The target is an HPr family phosphocarrier protein.

Target sequence (residues written without a prefix): MRFILDERRFGLVSFPRPKGRTRIPLEPLQGALEATLGVRFEIKRERLFGPKILSFMYMGERVKLRLQDSGDAQIDLGAVDDDVREIILEHIRQSHDFEAL

Starting antibody Fv (heavy chain H: and light chain L:, each numbered sequentially): VH: DVQLQESGPSLVKPSQTLSLTCSVTGDSITKRTWSWIRKFPGNRLEYMGYVNHSGNSGYNPSLKSRISITRDTSKNQYYLDLNSVTTEDTATYYCANGLATYWGQGTLVTVSA VL: DIVLTQSPATLSVTPGNSVSLSCRASQSVTFTLHWYQQKSHESPRLLIKYASRLHSGIPSRFRGRGRGTRFRLSINSVETEDFGMYFCQQLDPVSLTFGGGTKLEIK

This is the structural model for those sequences.
């Protein structure tokens, strides 16, 4: 899985859709993140008719995985504490399942 | 620069509550996780627990029944309360951030009658 | 719980020689392992982050390696200021633990 750290949007990690696909396959991405961080995703809706939101808990922080209209997925770490964000990013950088662009 | 300073009593009697304060300067305690770590005679380190930026706490299971870690964001301080102490709780107590990249100087607490 | 076992408990070395300290985890921690130095009457000092990343301001004679359950801290050409205690710590989100330490002392 490829990922991008957006320097203009602090703590935002984007997972771009593969070339030739309309959207990133969420189940492989979810599985890669679970294996990389040692977490389990939970599924819930924020609103009665809203999209299902995948999230996990890591060191007391809730992290949401969101599918964007572009077909990319994102996690927003801007609201997590600085230490937890650093640990999450380091796990992603070190994982064989992820590659920085 | 982030700096941490422990304060509290150096002597506590058995069965009492050990209460320590960590004063943080150079950063807001709402930005990260803050922890308590202790070093026993014989150089063993023990992670005691944390309070995160949202005010939620987590504890070492061996201490769960008698430990509380809290904070006061207006004072930029966080606290350790360890109940029902025994002589086995004699240690140097450190405050640190969650990754332990910043440490206080440590305070020796002796539990003795 | 993850248990970290450090060996040897004590390591005697003449300054100028190189040493290697061991840390073994009871189950995989991937690379989420830090190394600390603590000299007498000082707070612990972070040396190595994430098994192999040298912390800012730490001399390049320190090197970390390992992944999974087996980790090593190497000190190339030990200097007199390097004597003291060395600890490993794992950062598993459900268990944060320290190793028992290795004392590095002058031979």
């Amino acid at each position: 899985m490829r990922f991008i750290l957006d320097e203009r949007r602090f703590g935002l990690v984007s997972f771009p859709r593969p070339k030739g696909r309309t959207r990133i396959p969420l189940e492989p991405l979810q599985g890669a993140l679970e294996a990389t961080l040692g977490v389990r995703f939970e599924i819930k809706r924020e609103r009665l008719f809203g999209p299902k939101i995948l999230s996990f808990m890591y060191m007391g922080e809730r992290v949401k995985l969101r599918l964007q209209d572009s077909g990319d997925a994102q996690i927003d770490l801007g609201a997590v504490d600085d230490d937890v964000r650093e640990i999450i990013l380091e796990h992603i950088r070190q994982s064989h399942d992820f590659e920085a662009l | 620069d982030v700096q941490l300073q422990e304060s509290g009593p150096s002597l506590v009697k058995p069965s009492q509550t050990l209460s320590l304060t960590c004063s943080v300067t150079g950063d807001s305690i709402t930005k990260r996780t803050w922890s308590w770590i202790r070093k026993f005679p014989g150089n063993r380190l023990e992670y005691m627990g944390y309070v995160n930026h949202s005010g939620n706490s987590g504890y070492n299971p061996s201490l769960k029944s008698r430990i509380s870690i809290t904070r006061d964001t207006s004072k930029n301080q966080y606290y350790l309360d360890l109940n029902s102490v025994t002589t086995e709780d004699t240690a140097t107590y450190y405050c640190a951030n969650g990754l332990a990249t910043y440490w206080g100087q440590g305070t020796l607490v002796t539990v003795s009658a | 719980d993850i248990v970290l076992t450090q060996s040897p408990a004590t390591l005697s070395v003449t300054p100028g020689n190189s040493v290697s300290l061991s840390c073994r985890a009871s189950q995989s921690v991937t690379f989420t392992l830090h190394w600390y130095q603590q000299k007498s009457h000082e707070s612990p000092r972070l040396l190595i982050k994430y098994a192999s990343r040298l912390h800012s301001g730490i001399p390049s004679r320190f090197r970390g390696r390992g992944r999974g359950t087996r980790f090593r801290l190497s000190i190339n050409s030990v200097e007199t200021e390097d004597f003291g205690m060395y600890f490993c710590q794992q950062l598993d989100p459900v268990s944060l633990t320290f190793g028992g330490g290795t004392k590095l002392e002058i031979k």

All structures and effects on binding described here come from computer prediction, not from experiment.

Trial 1 paired H:Y50E with L:P93W and ranked far lower than the starting design. L:P93, in CDR-L3, had rested against Y58 and M59, while H:Y50, in CDR-H2, only grazed M59. The variant could not be placed confidently on the target. A bulky tryptophan or a new charge near this hydrophobic patch could be responsible.

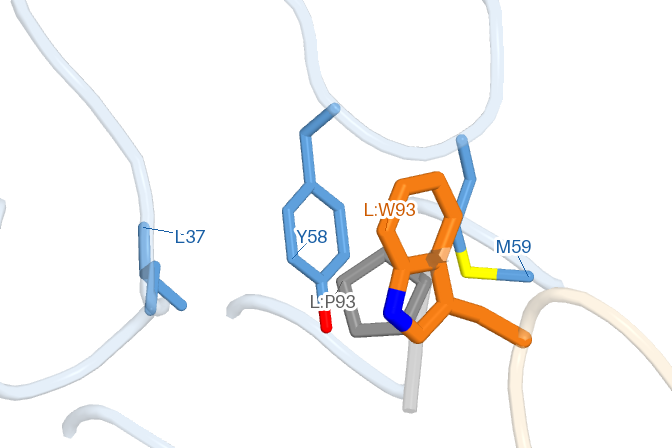
L:P93W near L37, Y58 and M59, with the old side chain gray, the new one orange and target residues blue. Throughout, dashed lines are the polar contacts of just the one model drawn; the description keeps to bonds found in a majority of the models.

In trial 2, L:R53T was predicted to be damaging. The CDR-L2 arginine had lain against E90 and formed a salt bridge with it, whereas the short, neutral threonine made no lasting contact. The bridge was probably worth more than any repulsion from nearby R93.

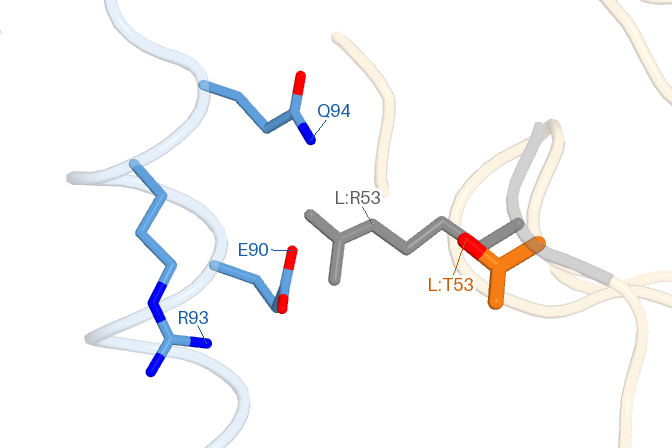
L:R53T with target residues E90, R93 and Q94.

Predicted binding was much weaker with H:L99Y in trial 3. This CDR-H3 leucine had nestled against D83, E86 and I87 on a target helix. Tyrosine left the binding geometry uncertain, suggesting too little room for its ring.

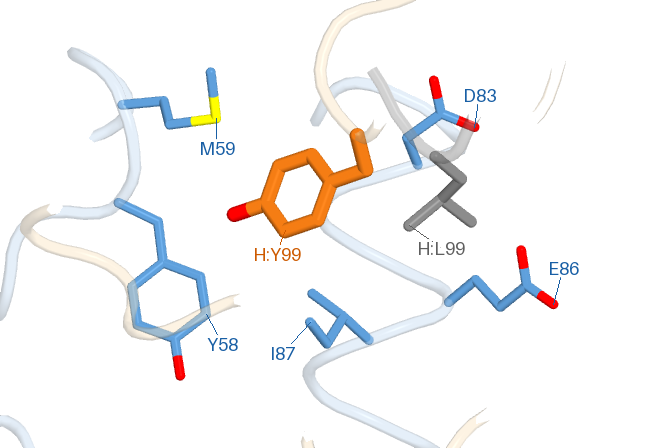
H:L99Y beside D83, E86 and I87.

Trial 4 combined L:L91Y and L:P93L in CDR-L3 and ranked lower. L:L91 had no consistent contact, so the only established ones at stake were the proline's with Y58 and M59. No reliable complex emerged. Both side chains grew, making crowding plausible.

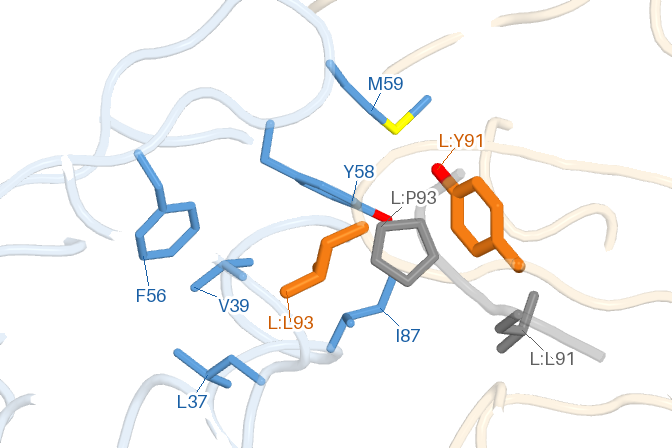
L:L91Y and L:P93L near V39, Y58, M59 and I87.

H:G98D with L:T30H, in trial 5, was computed to be strongly unfavorable. The CDR-H3 glycine had hydrogen-bonded to D83 through its backbone, and L:T30 had only brushed H91. The new arrangement was uncertain, but an aspartate beside D83 would likely be repelled.

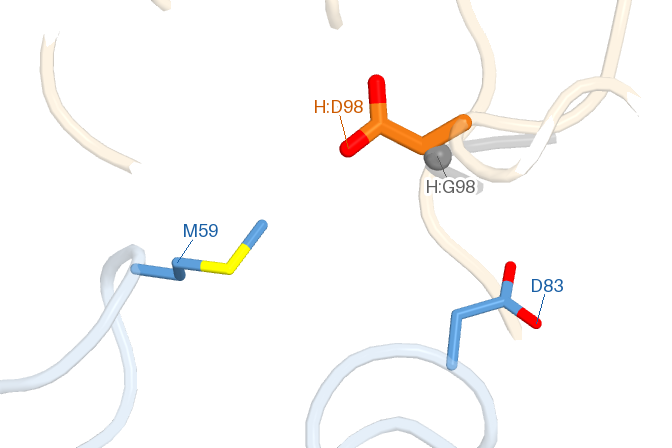
H:G98D with target residues M59 and D83.

Trial 6 brought H:Y50F together with L:R53D, a pair expected to hurt badly. No trustworthy placement was found. H:Y50 had little contact to lose, but the aspartate replaced E90's salt-bridge partner with a like charge, making it the likelier cause.

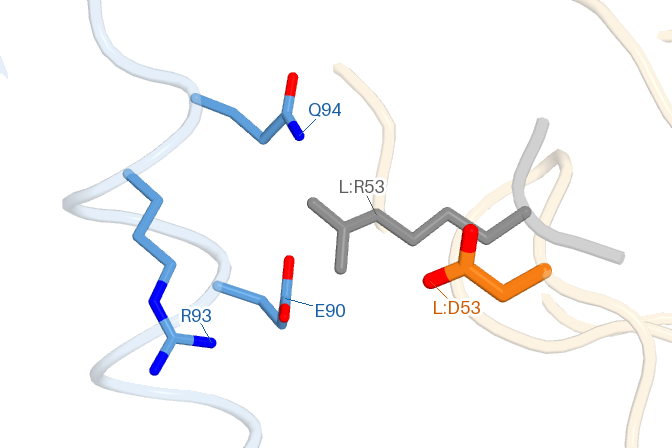
L:R53D near E90, R93 and Q94.

In trial 7, H:Y50F and H:N52G ranked lower, leaving the starting design as the running best. The original CDR-H2 residues had lightly touched M59, with H:N52 also skimming G60 and D81; neither replacement held a contact. H:H53 lost its hold on V80 and the D81 backbone, and H:R32 its packing on D83, despite light-chain gains at I87 and Q94. Glycine may have loosened the loop.

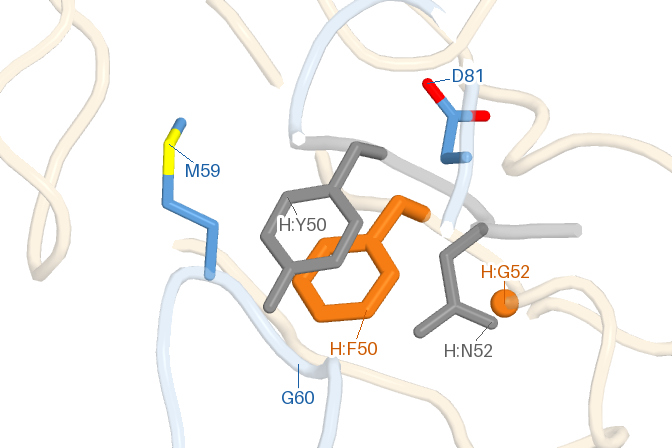
H:Y50F and H:N52G beside M59, G60 and D81.

Trial 8 tested H:G98I alone, which was predicted to be advantageous and became the running best. Isoleucine traded glycine's backbone hydrogen bond to D83 for packing against M59 and D83, presumably filling space with a hydrophobic side chain. Nearby, H:Y50 settled onto M59, and H:N52 and H:S54 gained hydrogen bonds to E61. The design gave up H:R32's salt bridge to D82 and H:H53's bond to the D81 backbone.

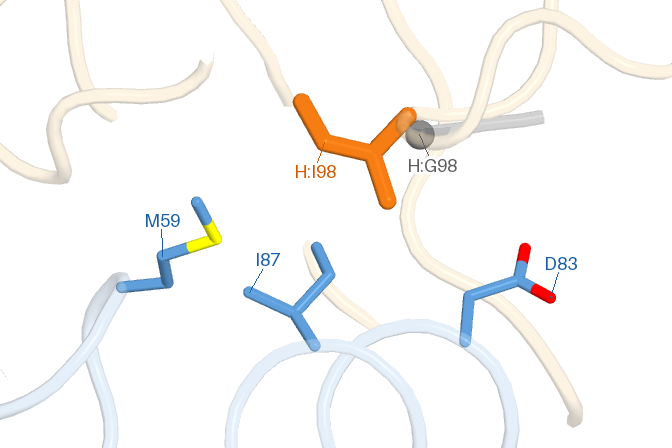
H:G98I with target residues M59, D83 and I87.

With H:I98L and L:T32N in trial 9, predicted binding was weaker than for the running best. Leucine kept the M59 and D83 contacts, reached I87 and restored the backbone bond to D83. In CDR-L1, asparagine lay against H91 just as threonine had. These contacts do not explain the decline, though the framework residue L:R67 did lose its hold on H96.

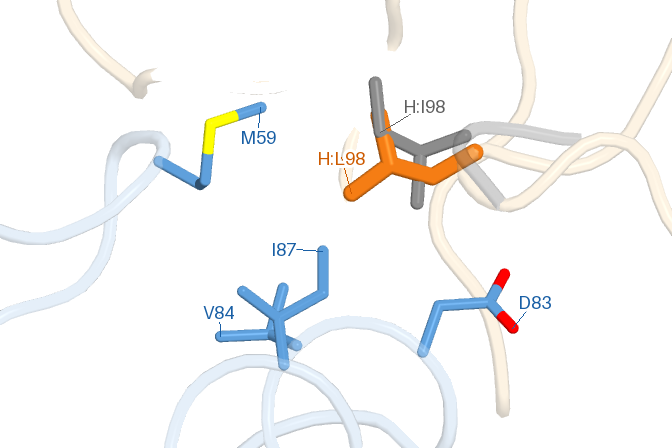
H:I98L among M59, D83, V84 and I87.

H:T33S and L:Y50D were computed to be unfavorable in trial 10. In CDR-H1, serine kept the backbone hydrogen bond to D81 but lost threonine's side-chain bond. In CDR-L2, a ring that had leaned on E90 became a negative charge beside it, probably a source of repulsion. The binder shifted, gaining contacts at G60 and Y58 while shedding packing on D83 and Q94.

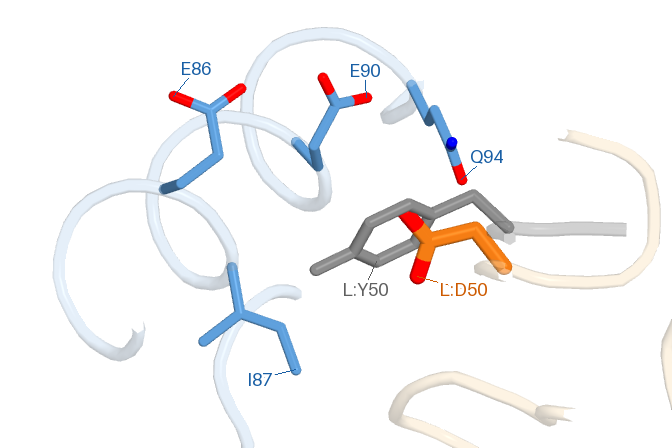
L:Y50D near E86, I87, E90 and Q94.

Trial 11 introduced L:D92N and L:P93N, which ranked higher and were both carried forward. L:D92 had made no regular contact, and its replacement just touched Y58 and M59. Where proline had packed only on Y58, L:N93 also reached V39 and hydrogen-bonded to the M59 backbone, although H:I98 lost its packing on D83. Asparagine may suit this loop by pairing with exposed backbone, and removing a negative charge may also have helped.

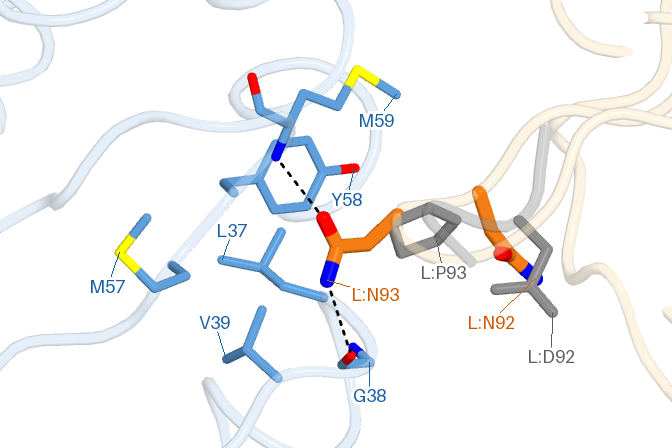
L:D92N and L:P93N beside V39, M57, Y58 and M59.

In trial 12, H:T33S with L:L91T ranked far below the running best. This time serine retained both hydrogen bonds to D81. L:L91 had come to pack against M59 and I87, and threonine exchanged that for a backbone bond to H91, while L:N93 lost its Y58 and M59 contacts. Losing leucine's hydrophobic support seems the likelier explanation.

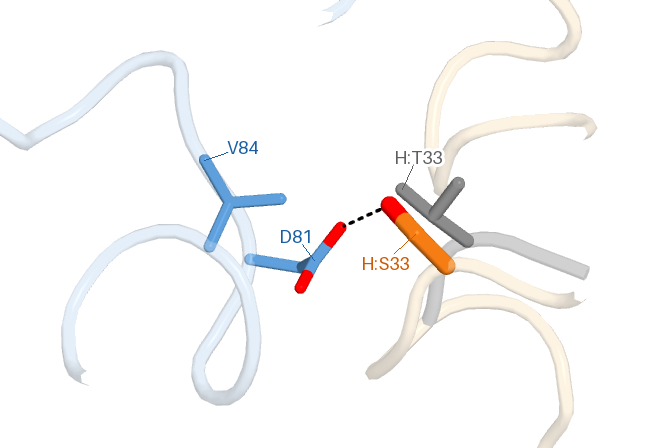
H:T33S with target residues D81 and V84.

Trial 13, H:N52V plus L:Y50R, was expected to hurt. Valine rested on G60 and E61 but could not reproduce asparagine's hydrogen bonds to E61 and the M59 backbone. Arginine, despite its complementary charge, abandoned tyrosine's contact with E90 and only grazed I87. New bonds formed elsewhere to E61 and Q94, but H:R32's salt bridge to D83 and H:T33's side-chain bond to D81 disappeared.

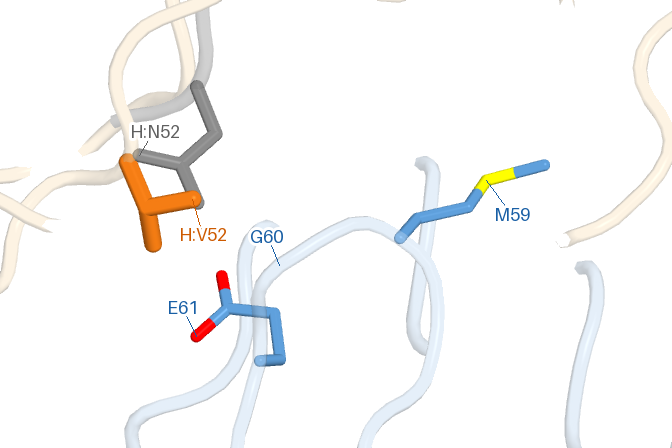
H:N52V near M59, G60 and E61.

Predicted binding was weaker with H:R32V and L:F31N in trial 14. Asparagine in CDR-L1 preserved phenylalanine's packing on Q94 and added a hydrogen bond to E90. Valine in CDR-H1 gave up the salt bridge to D83 and scarcely reached D81 or D83. Among other rearrangements, H:N52 lost its bonds to M59 and E61. These polar losses probably outweighed the gains.

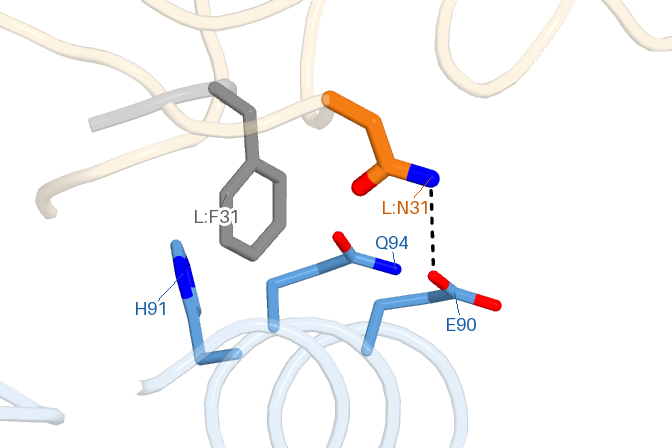
L:F31N beside E90, H91 and Q94.

Trial 15 joined L:F31V with L:V94N, which were computed to be favorable and gave a new running best. Valine packed against Q94 as phenylalanine had, so a ring appeared unnecessary there. In CDR-L3, L:V94 had brushed G38, while asparagine made no persistent contact. The contacts offer no clear reason for the gain, and neither replacement can be credited alone.

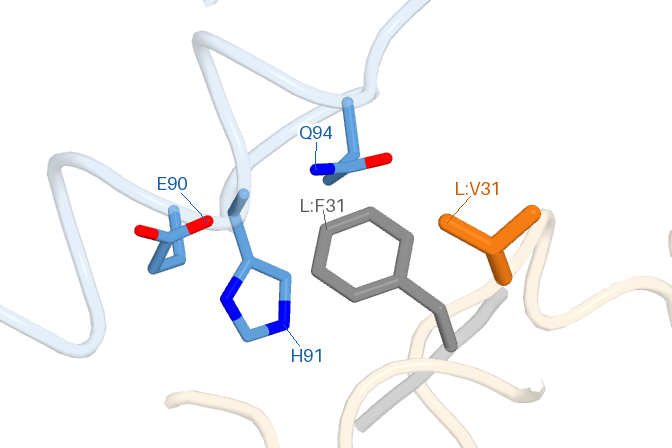
L:F31V with target residues E90, H91 and Q94.

The best design overall carried H:G98I, L:F31V, L:D92N, L:P93N and L:V94N. It ranked far higher than the start, with a confidently predicted interface.

Final sequence: VH: DVQLQESGPSLVKPSQTLSLTCSVTGDSITKRTWSWIRKFPGNRLEYMGYVNHSGNSGYNPSLKSRISITRDTSKNQYYLDLNSVTTEDTATYYCANILATYWGQGTLVTVSA VL: DIVLTQSPATLSVTPGNSVSLSCRASQSVTVTLHWYQQKSHESPRLLIKYASRLHSGIPSRFRGRGRGTRFRLSINSVETEDFGMYFCQQLNNNSLTFGGGTKLEIK

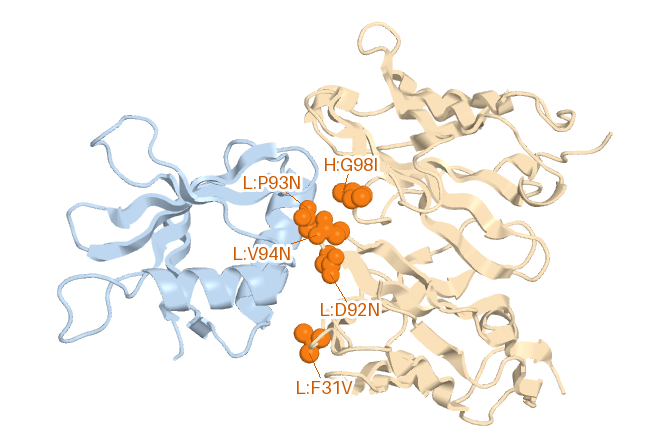
The final complex, with the target pale blue, the binder pale orange and side chains that differ from the start as orange spheres.

For this target, the predictions favor aliphatic side chains around M59 and I87: isoleucine at H:98, the only gain traced to a single replacement, and leucine at H:99 and L:91. They favor positive partners for the acidic helix, with H:R32 at D83 and L:R53 at E90, alongside the ring of L:Y50 against E90. Compact hydrogen-bonding residues suit the neighboring loops and strands: H:T33 at D81, H:N52 and H:S54 at E61, and L:N93 at the M57 and M59 backbone. A small valine at L:31 appears sufficient against Q94.

The predictions disfavor tyrosine at H:99 and the loss of the E90 salt bridge. Paired replacements also suggest avoiding negative charges facing D83 or E90, bulky hydrophobic residues at L:93, and the removal of hydrogen-bonding groups at H:52.